Biochemist: The target is LptC, the periplasmic LPS export protein from a Myxococcales bacterium. The site mixes greasy strand residues with many acidic side chains and an arginine. How does a nanobody cover the grease without stranding those charges?

The target sequence is: MRRLLRPLPLLAFVLASGCIFQNVGSEEKLRDAVMGYNDETRWNRMDLAQQRVVPTRRGEFRLRHHRWGREFQIADMDILDVQVSGEDQENAISIVQIRWYDQRTMLIADTIVAQEWERVTGGYILVDEQVRDGNPTLLEIPENLRPGPDAEDEAEGESAADTEIEADA

The starting nanobody is: EVQLLESGGGLVQPGGSLRLSCAASGRTSSIVFMAWFRQAPGKERELVSEILLNGVIIYADSVKGRFTISRDNSKNTLYLQMNSLKPEDTAVYYCNATTLGRGGKTDYWGQGTLVTVSS

Modelled complex:
């Protein structure tokens, strides 16, 4: 009890400072990841953006963004909401509205995406990004660039409500 | 786990209104999305409306301007106000909730409530 009563003023200073310093804002780290990713994709800095994507999904990320800054021009990107979930803030979702156009047609489109994040050492990493509303072409993998004939269908199906219907109890 | 119970379905004439309710119970604090789907006879289940985080709302084009989704968090209840009903709105309406936590996303479904629009 004496060790606890006097958590050693010097040791307490070090431990308290270290603990507080090590636990600086999970919310700040999430905000930085969400804002950084969306700024980087908006301005076609895909080499930076992909570093925020979980390694196993980076190939898919490149294929889904292949037309950005080329056929697709981003007119506006608005982060509508960011929320943590899980007992230790282990998961998060961001909701982003993207206004864009296909520069060949100049038709304005609107797409709402949900971005799923997981906590990792040092911040949050993107583990999934799916269209929730609007024009899904923004994130579709072109048929001639898919890594296999079944990957595009699974990604579209899992982002849509139909997959949820099959998964219901 | 989340349990969902729909109510409010019934028979109504064209142009009429109904209000569907979906009471959620269980681990409702992990819910990140709630939605209404419907399945008409001989058709696949389709999204009607969804409420995302902080009240971002999505409607199917076929119901925009006629249907209104809302959520009362104090009662853990999702509502669908359906106005100007048409015979093509006849379907079983299902409540859906998506949770996010350890193990990823999980979807929960109610048993459905029948809406019939006919003279």
């Amino acid at each position: 009890m004496r060790r606890l009563l006097r958590p050693l003023p010097l040791l307490a200073f070090v431990l308290a400072s270290g603990c507080i310093f090590q636990n600086v804002g999970s919310e700040e780290k999430l905000r930085d990841a969400v804002m950084g990713y969306n700024d980087e994709t908006r301005w076609n800095r895909m080499d930076l953006a992909q570093q925020r994507v979980v390694p196993t999904r980076r190939g898919e990320f490149r294929l889904r963004h292949h037309r950005w800054g080329r056929e697709f021009q981003i007119a506006d990107m608005d982060i509508l909401d960011v929320q943590v979930s899980g007992e230790d803030q282990e998961n998060a979702i961001s909701i982003v509205q993207i206004r864009w156009y296909d520069q060949r047609t100049m038709l304005i489109a609107d797409t709402i995406v949900a971005q799923e994040w997981e906590r990792v050492t040092g911040g949050y990493i993107l583990v999934d990004e799916q269209v929730r509303d609007g024009n899904p072409t923004l994130l579709e993998i072109p048929e001639n660039l898919r890594p296999g004939p079944d990957a595009e269908d699974e990604a579209e199906g899992e982002s849509a409500a139909d997959t949820e219907i099959e998964a219901d109890a | 786990e989340v349990q969902l119970l729909e109510s409010g379905g019934g028979l109504v004439q064209p142009g009429g209104s109904l209000r569907l309710s979906c009471a959620a119970s269980g681990r409702t604090s992990s819910i990140v999305f709630m939605a209404w789907f419907r399945q008409a006879p001989g058709k696949e289940r389709e999204l009607v409306s969804e409420i995302l985080l902080n009240g971002v709302i999505i409607y199917a084009d076929s119901v925009k301007g006629r249907f209104t989704i809302s959520r009362d968090n104090s009662k853990n209840t999702l509502y669908l106000q359906m106005n100007s009903l048409k015979p093509e709105d006849t379907a079983v309406y299902y409540c859906n909730a998506t949770t996010l936590g350890r193990g990823g996303k999980t979807d929960y479904w109610g048993q459905g409530t029948l809406v019939t629009v006919s003279s």

Structural biologist: All structures and binding outcomes here are model predictions, not assay measurements. Numbering runs sequentially along each chain, without an antibody scheme. Initially, binder Val32, Phe33, Leu53 and Leu100 surround target Ile93, while binder Glu50 pairs with target Arg132.

Biochemist: What do the binder swaps R27K, V56F and G101N do together?

Structural biologist: The mutant ranks better and becomes the running best. In CDR2, Phe56 keeps valine's contact with target Leu80 and adds Ile112. Lys27 makes no lasting contact, Asn101 only grazes the target, and binder Arg102 gains a salt bridge to target Glu118. No single swap can take the credit.

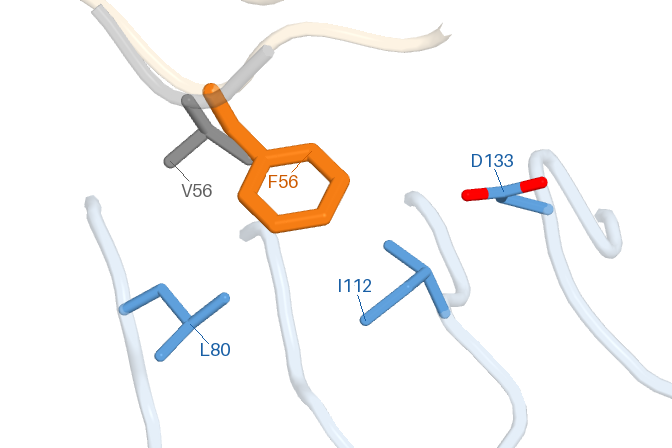
V56F near Leu80, Ile112 and Asp133, with the old side chain gray, the new one orange and target residues blue. Throughout, dashed lines are the polar contacts of just the one model drawn; the text counts only contacts that most of the models share.

Biochemist: And reversing just one, with N101G?

Structural biologist: Predicted affinity decreases sharply, so Asn101 stays. This CDR3 residue loses a faint contact with target Gly86, and the Arg102 bridge to Glu118 disappears. The effect may be indirect, since position 101 itself contributes so little contact.

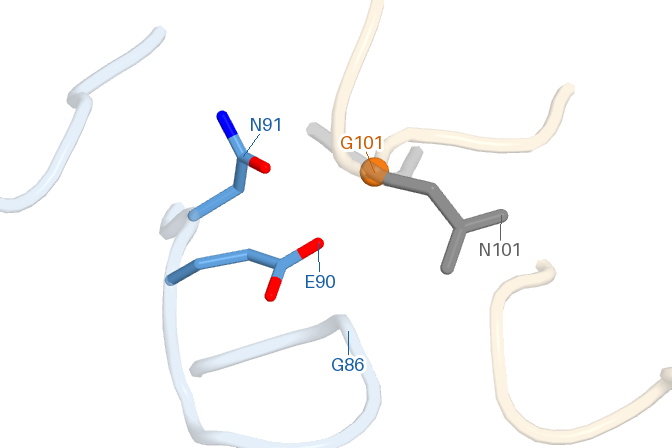
N101G beside target Gly86, Glu90 and Asn91.

Biochemist: What about F33L in CDR1?

Structural biologist: It is far inferior by the score. Phe33 lies against target Ile93 and Arg132, and with leucine the model finds no reliable binding mode. A broad aromatic face probably covers both in a way leucine cannot.

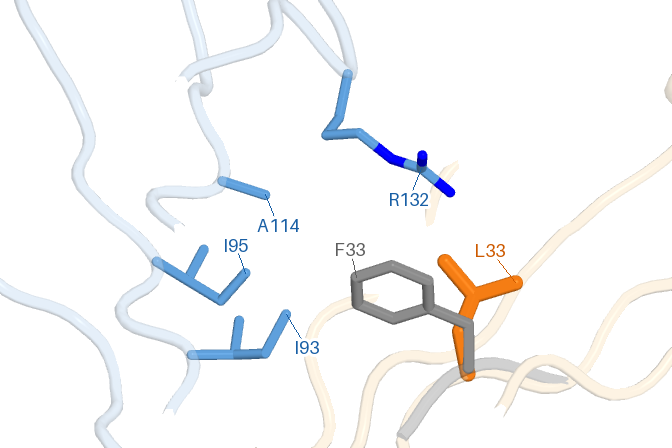
F33L overlaid on the earlier pose, with target Ile93, Ile95, Ala114 and Arg132.

Biochemist: How does L100P fare in CDR3?

Structural biologist: It ranks much worse, and its placement is uncertain. Leu100 rests on target Asn91 and Ile93 and hydrogen-bonds through its backbone to Ser85. Proline has less reach, no amide hydrogen and a constrained backbone, any of which could matter.

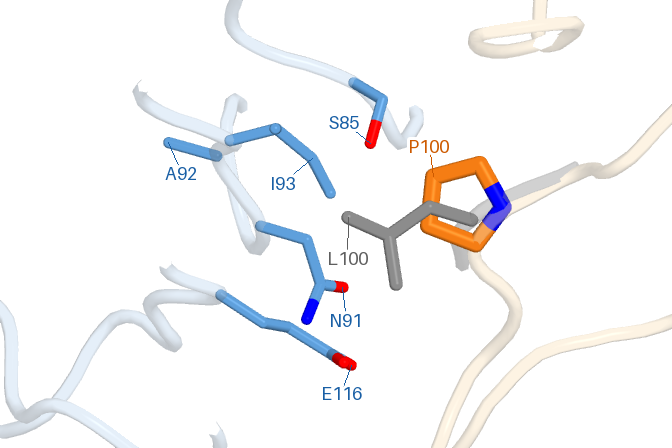
L100P overlaid on the earlier pose, near target Ser85, Asn91 and Ile93.

Biochemist: Take K27R, N54S and K105L together.

Structural biologist: That combination is computed to be strongly unfavorable, with no dependable pose. In the running best, Asn54 has a backbone hydrogen bond to target Asp81, and Lys105 a salt bridge to target Glu116. Leucine cannot form that bridge, a plausible cost, but the three swaps are not separated.

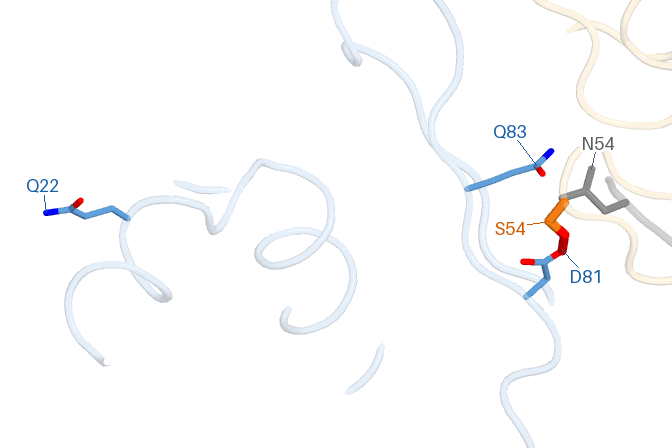
N54S near target Asp81 and Gln83.

Biochemist: And N54R alone?

Structural biologist: Predicted affinity increases, and this is the new running best. Where asparagine made a backbone hydrogen bond, Arg54 forms a salt bridge with target Asp81, and also hydrogen-bonds to and leans on Gln83. A long, positive side chain seems well matched to this acidic strand.

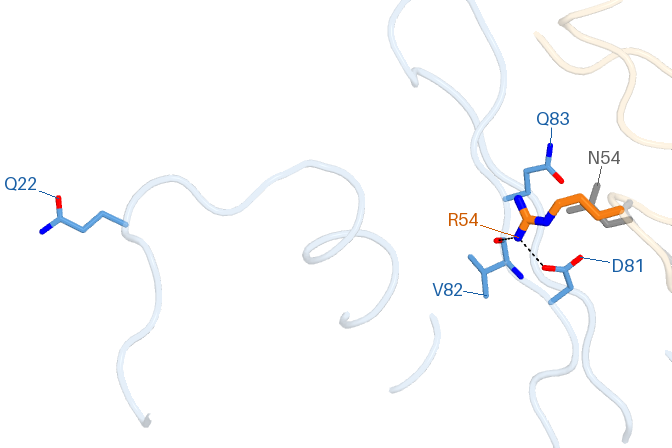
N54R with target Asp81, Val82 and Gln83.

Biochemist: What happens with F56V, back to the starting residue?

Structural biologist: The mutant is superior by the score and is carried forward. Valine keeps target Leu80 and trades Ile112 for Ile95, while binder Lys105 gains packing on Glu116. The Arg102 bridge to Glu118 goes, so neither it nor the aromatic ring appears necessary here.

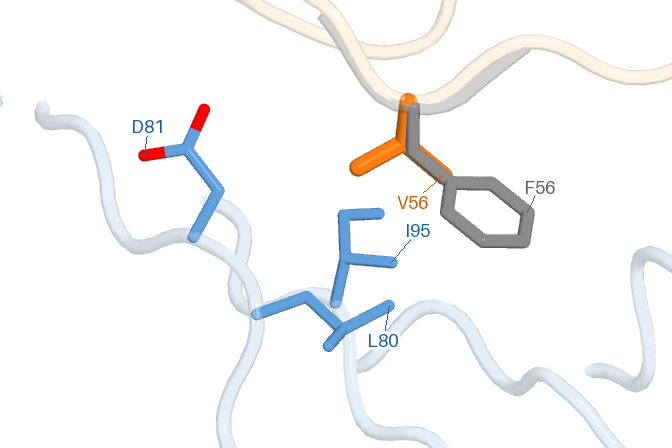
F56V, with the old binder overlaid on the new pose, near target Leu80, Asp81 and Ile95.

Biochemist: What does N101G do in this background?

Structural biologist: It ranks about the same, and the running best stands. The faint contact with target Gly86 goes again, but now there is no Glu118 bridge to lose. The cost of glycine apparently depends on the surrounding sequence.

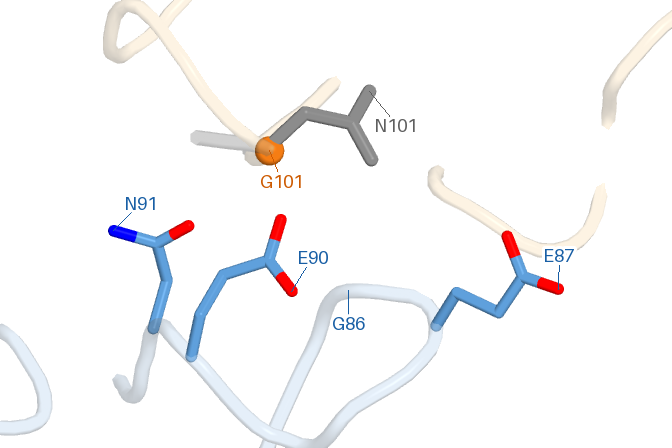
N101G near target Gly86, Glu87, Glu90 and Asn91.

Biochemist: And N101S?

Structural biologist: Predicted affinity decreases steeply. Serine, like glycine, only brushes target Asn91, but the nanobody shifts and its Leu100 loses contact with target Ala92. The local contacts don't explain why serine does this when glycine is tolerated.

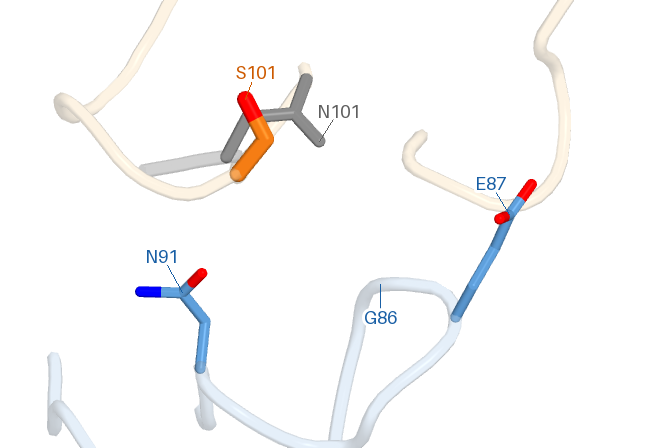
N101S beside target Gly86, Glu87 and Asn91.

Biochemist: How about R54F with R102K?

Structural biologist: The pair is far inferior by the score, and no convincing complex emerges. In the running best, Arg54 engages target Asp81, Gln83 and the Val82 backbone, while Arg102 bridges to Glu90 and has a backbone bond to Asn91. Lysine keeps its charge and phenylalanine does not, so I suspect R54F, though either could contribute.

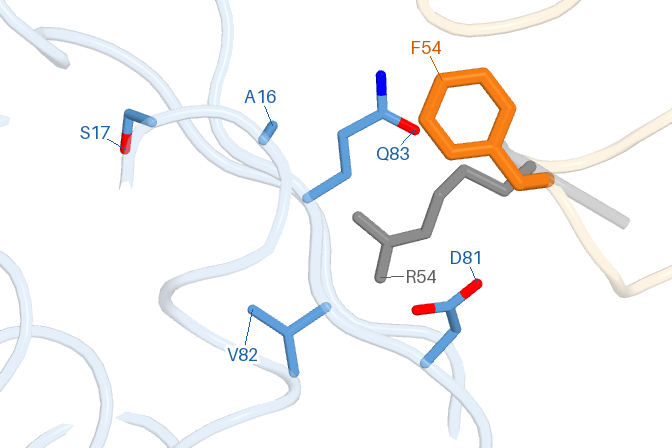
R54F near target Asp81, Val82 and Gln83.

Biochemist: What do S30N and G55S give?

Structural biologist: They are computed to be favorable, and both enter the running best. In CDR1, Ser30 hardly reaches the target's loop, whereas Asn30 hydrogen-bonds to the Gly86 backbone. Position 55 just skims target Asp81 before and after. The new bond may help, but the swaps arrive together.

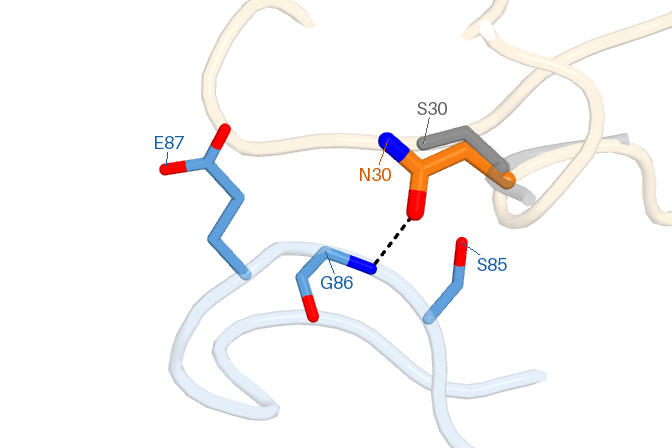
S30N beside target Ser85, Gly86 and Glu87.

Biochemist: Consider I58K, L100V and N101S.

Structural biologist: This mutant ranks far worse and cannot be placed reliably. Ile58 lies on target Arg132 and Asp133, so lysine could bring like charges together. Valine may be too short for Leu100's spread over target Ser85, Asn91, Ile93 and Glu116. N101S is also costly alone, so the blame is unresolved.

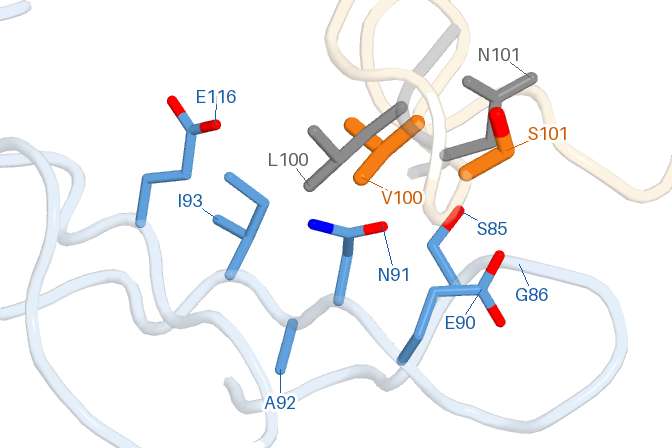
L100V and N101S overlaid on the earlier pose, near target Ser85, Asn91, Ile93 and Glu116.

Biochemist: And L53I, L100T and N101D?

Structural biologist: Predicted affinity decreases greatly. Ile53 keeps target Gln83, Ile93 and Ile95 but loses Asp81 and Val82. Thr100 hydrogen-bonds to target Ser85 yet gives up Ile93 and Glu116. Asp101 gains a backbone bond to target Asn91, but binder Asn30, Arg54 and Arg102 each lose a hydrogen bond. Side chains that branch next to the backbone may fill the leucines' places poorly, though neither swap is isolated.

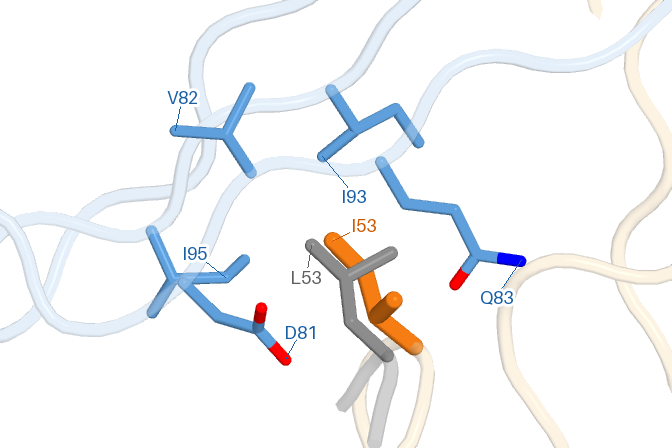
L53I among target Asp81, Val82, Gln83, Ile93 and Ile95.

Biochemist: What of L52P, L53F and R54W, all in CDR2?

Structural biologist: They are computed to be highly unfavorable, leaving no trustworthy pose. Leu52 normally touches target Ile95 and Arg132, Leu53 spans two target strands, and Arg54 pairs with Asp81. Proline could distort the loop, the rings could crowd it, and the positive charge is gone.

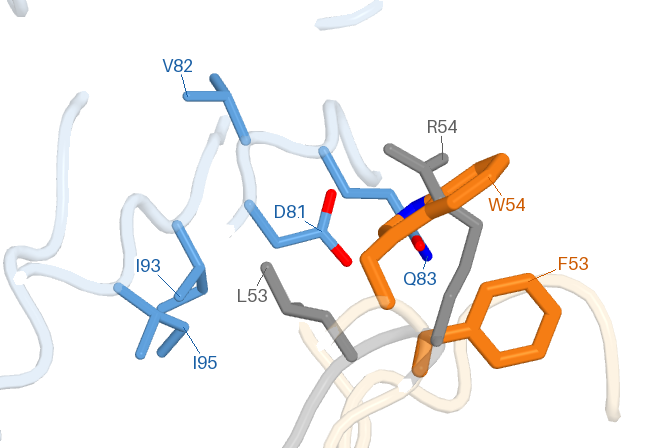
L53F and R54W overlaid on the earlier pose, near target Asp81, Gln83, Ile93 and Ile95.

Biochemist: And N30S with N101G?

Structural biologist: Predicted affinity is essentially unchanged, so the running best is kept. Ser30 loses the hydrogen bond to target Gly86, and Gly101 retains only a glancing contact with Asn91. That bond therefore looks dispensable, which weakens it as an explanation for the earlier gain.

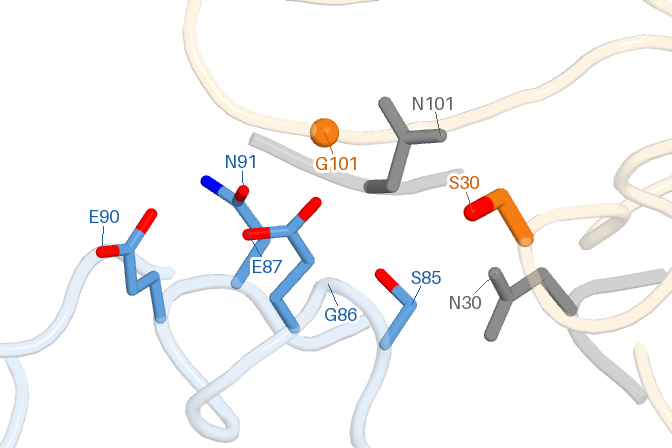
N30S and N101G near target Ser85, Gly86, Glu90 and Asn91.

Biochemist: Which design is best overall?

Structural biologist: The one carrying R27K, S30N, N54R, G55S and G101N. It ranks far better than the start, with a confidently predicted interface.

Its sequence is: EVQLLESGGGLVQPGGSLRLSCAASGKTSNIVFMAWFRQAPGKERELVSEILLRSVIIYADSVKGRFTISRDNSKNTLYLQMNSLKPEDTAVYYCNATTLNRGGKTDYWGQGTLVTVSS

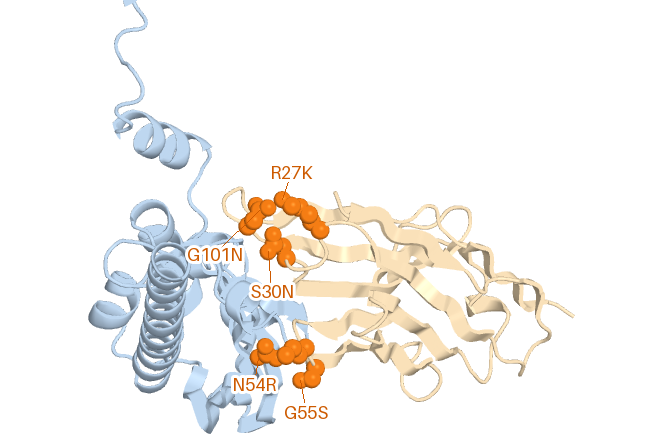
The final complex, with the target pale blue, the binder pale orange and side chains that differ from the start as orange spheres.

Biochemist: So what does this target want from a binder?

Structural biologist: The predictions favor a hydrophobic center over target Ile93 and Ile95, built from binder Val32, aromatic Phe33 and leucines at 52, 53 and 100. Beside it, compact Val56 covers target Leu80, and Ile58 lies over Arg132 and Asp133.

Around that center they favor complementary charges: binder Arg54 for Asp81, Lys105 for Glu116 and Glu50 for Arg132, with Arg102 near Glu90. Among these, only Arg54 is supported by a single swap. Position 30 looks flexible, and 101 takes asparagine or, in some backgrounds, glycine.

They disfavor leucine at 33, proline at 100 and serine at 101. With less certainty, because those swaps come in groups, avoid reshaping the central leucines or removing the positive charges at 54 and 105.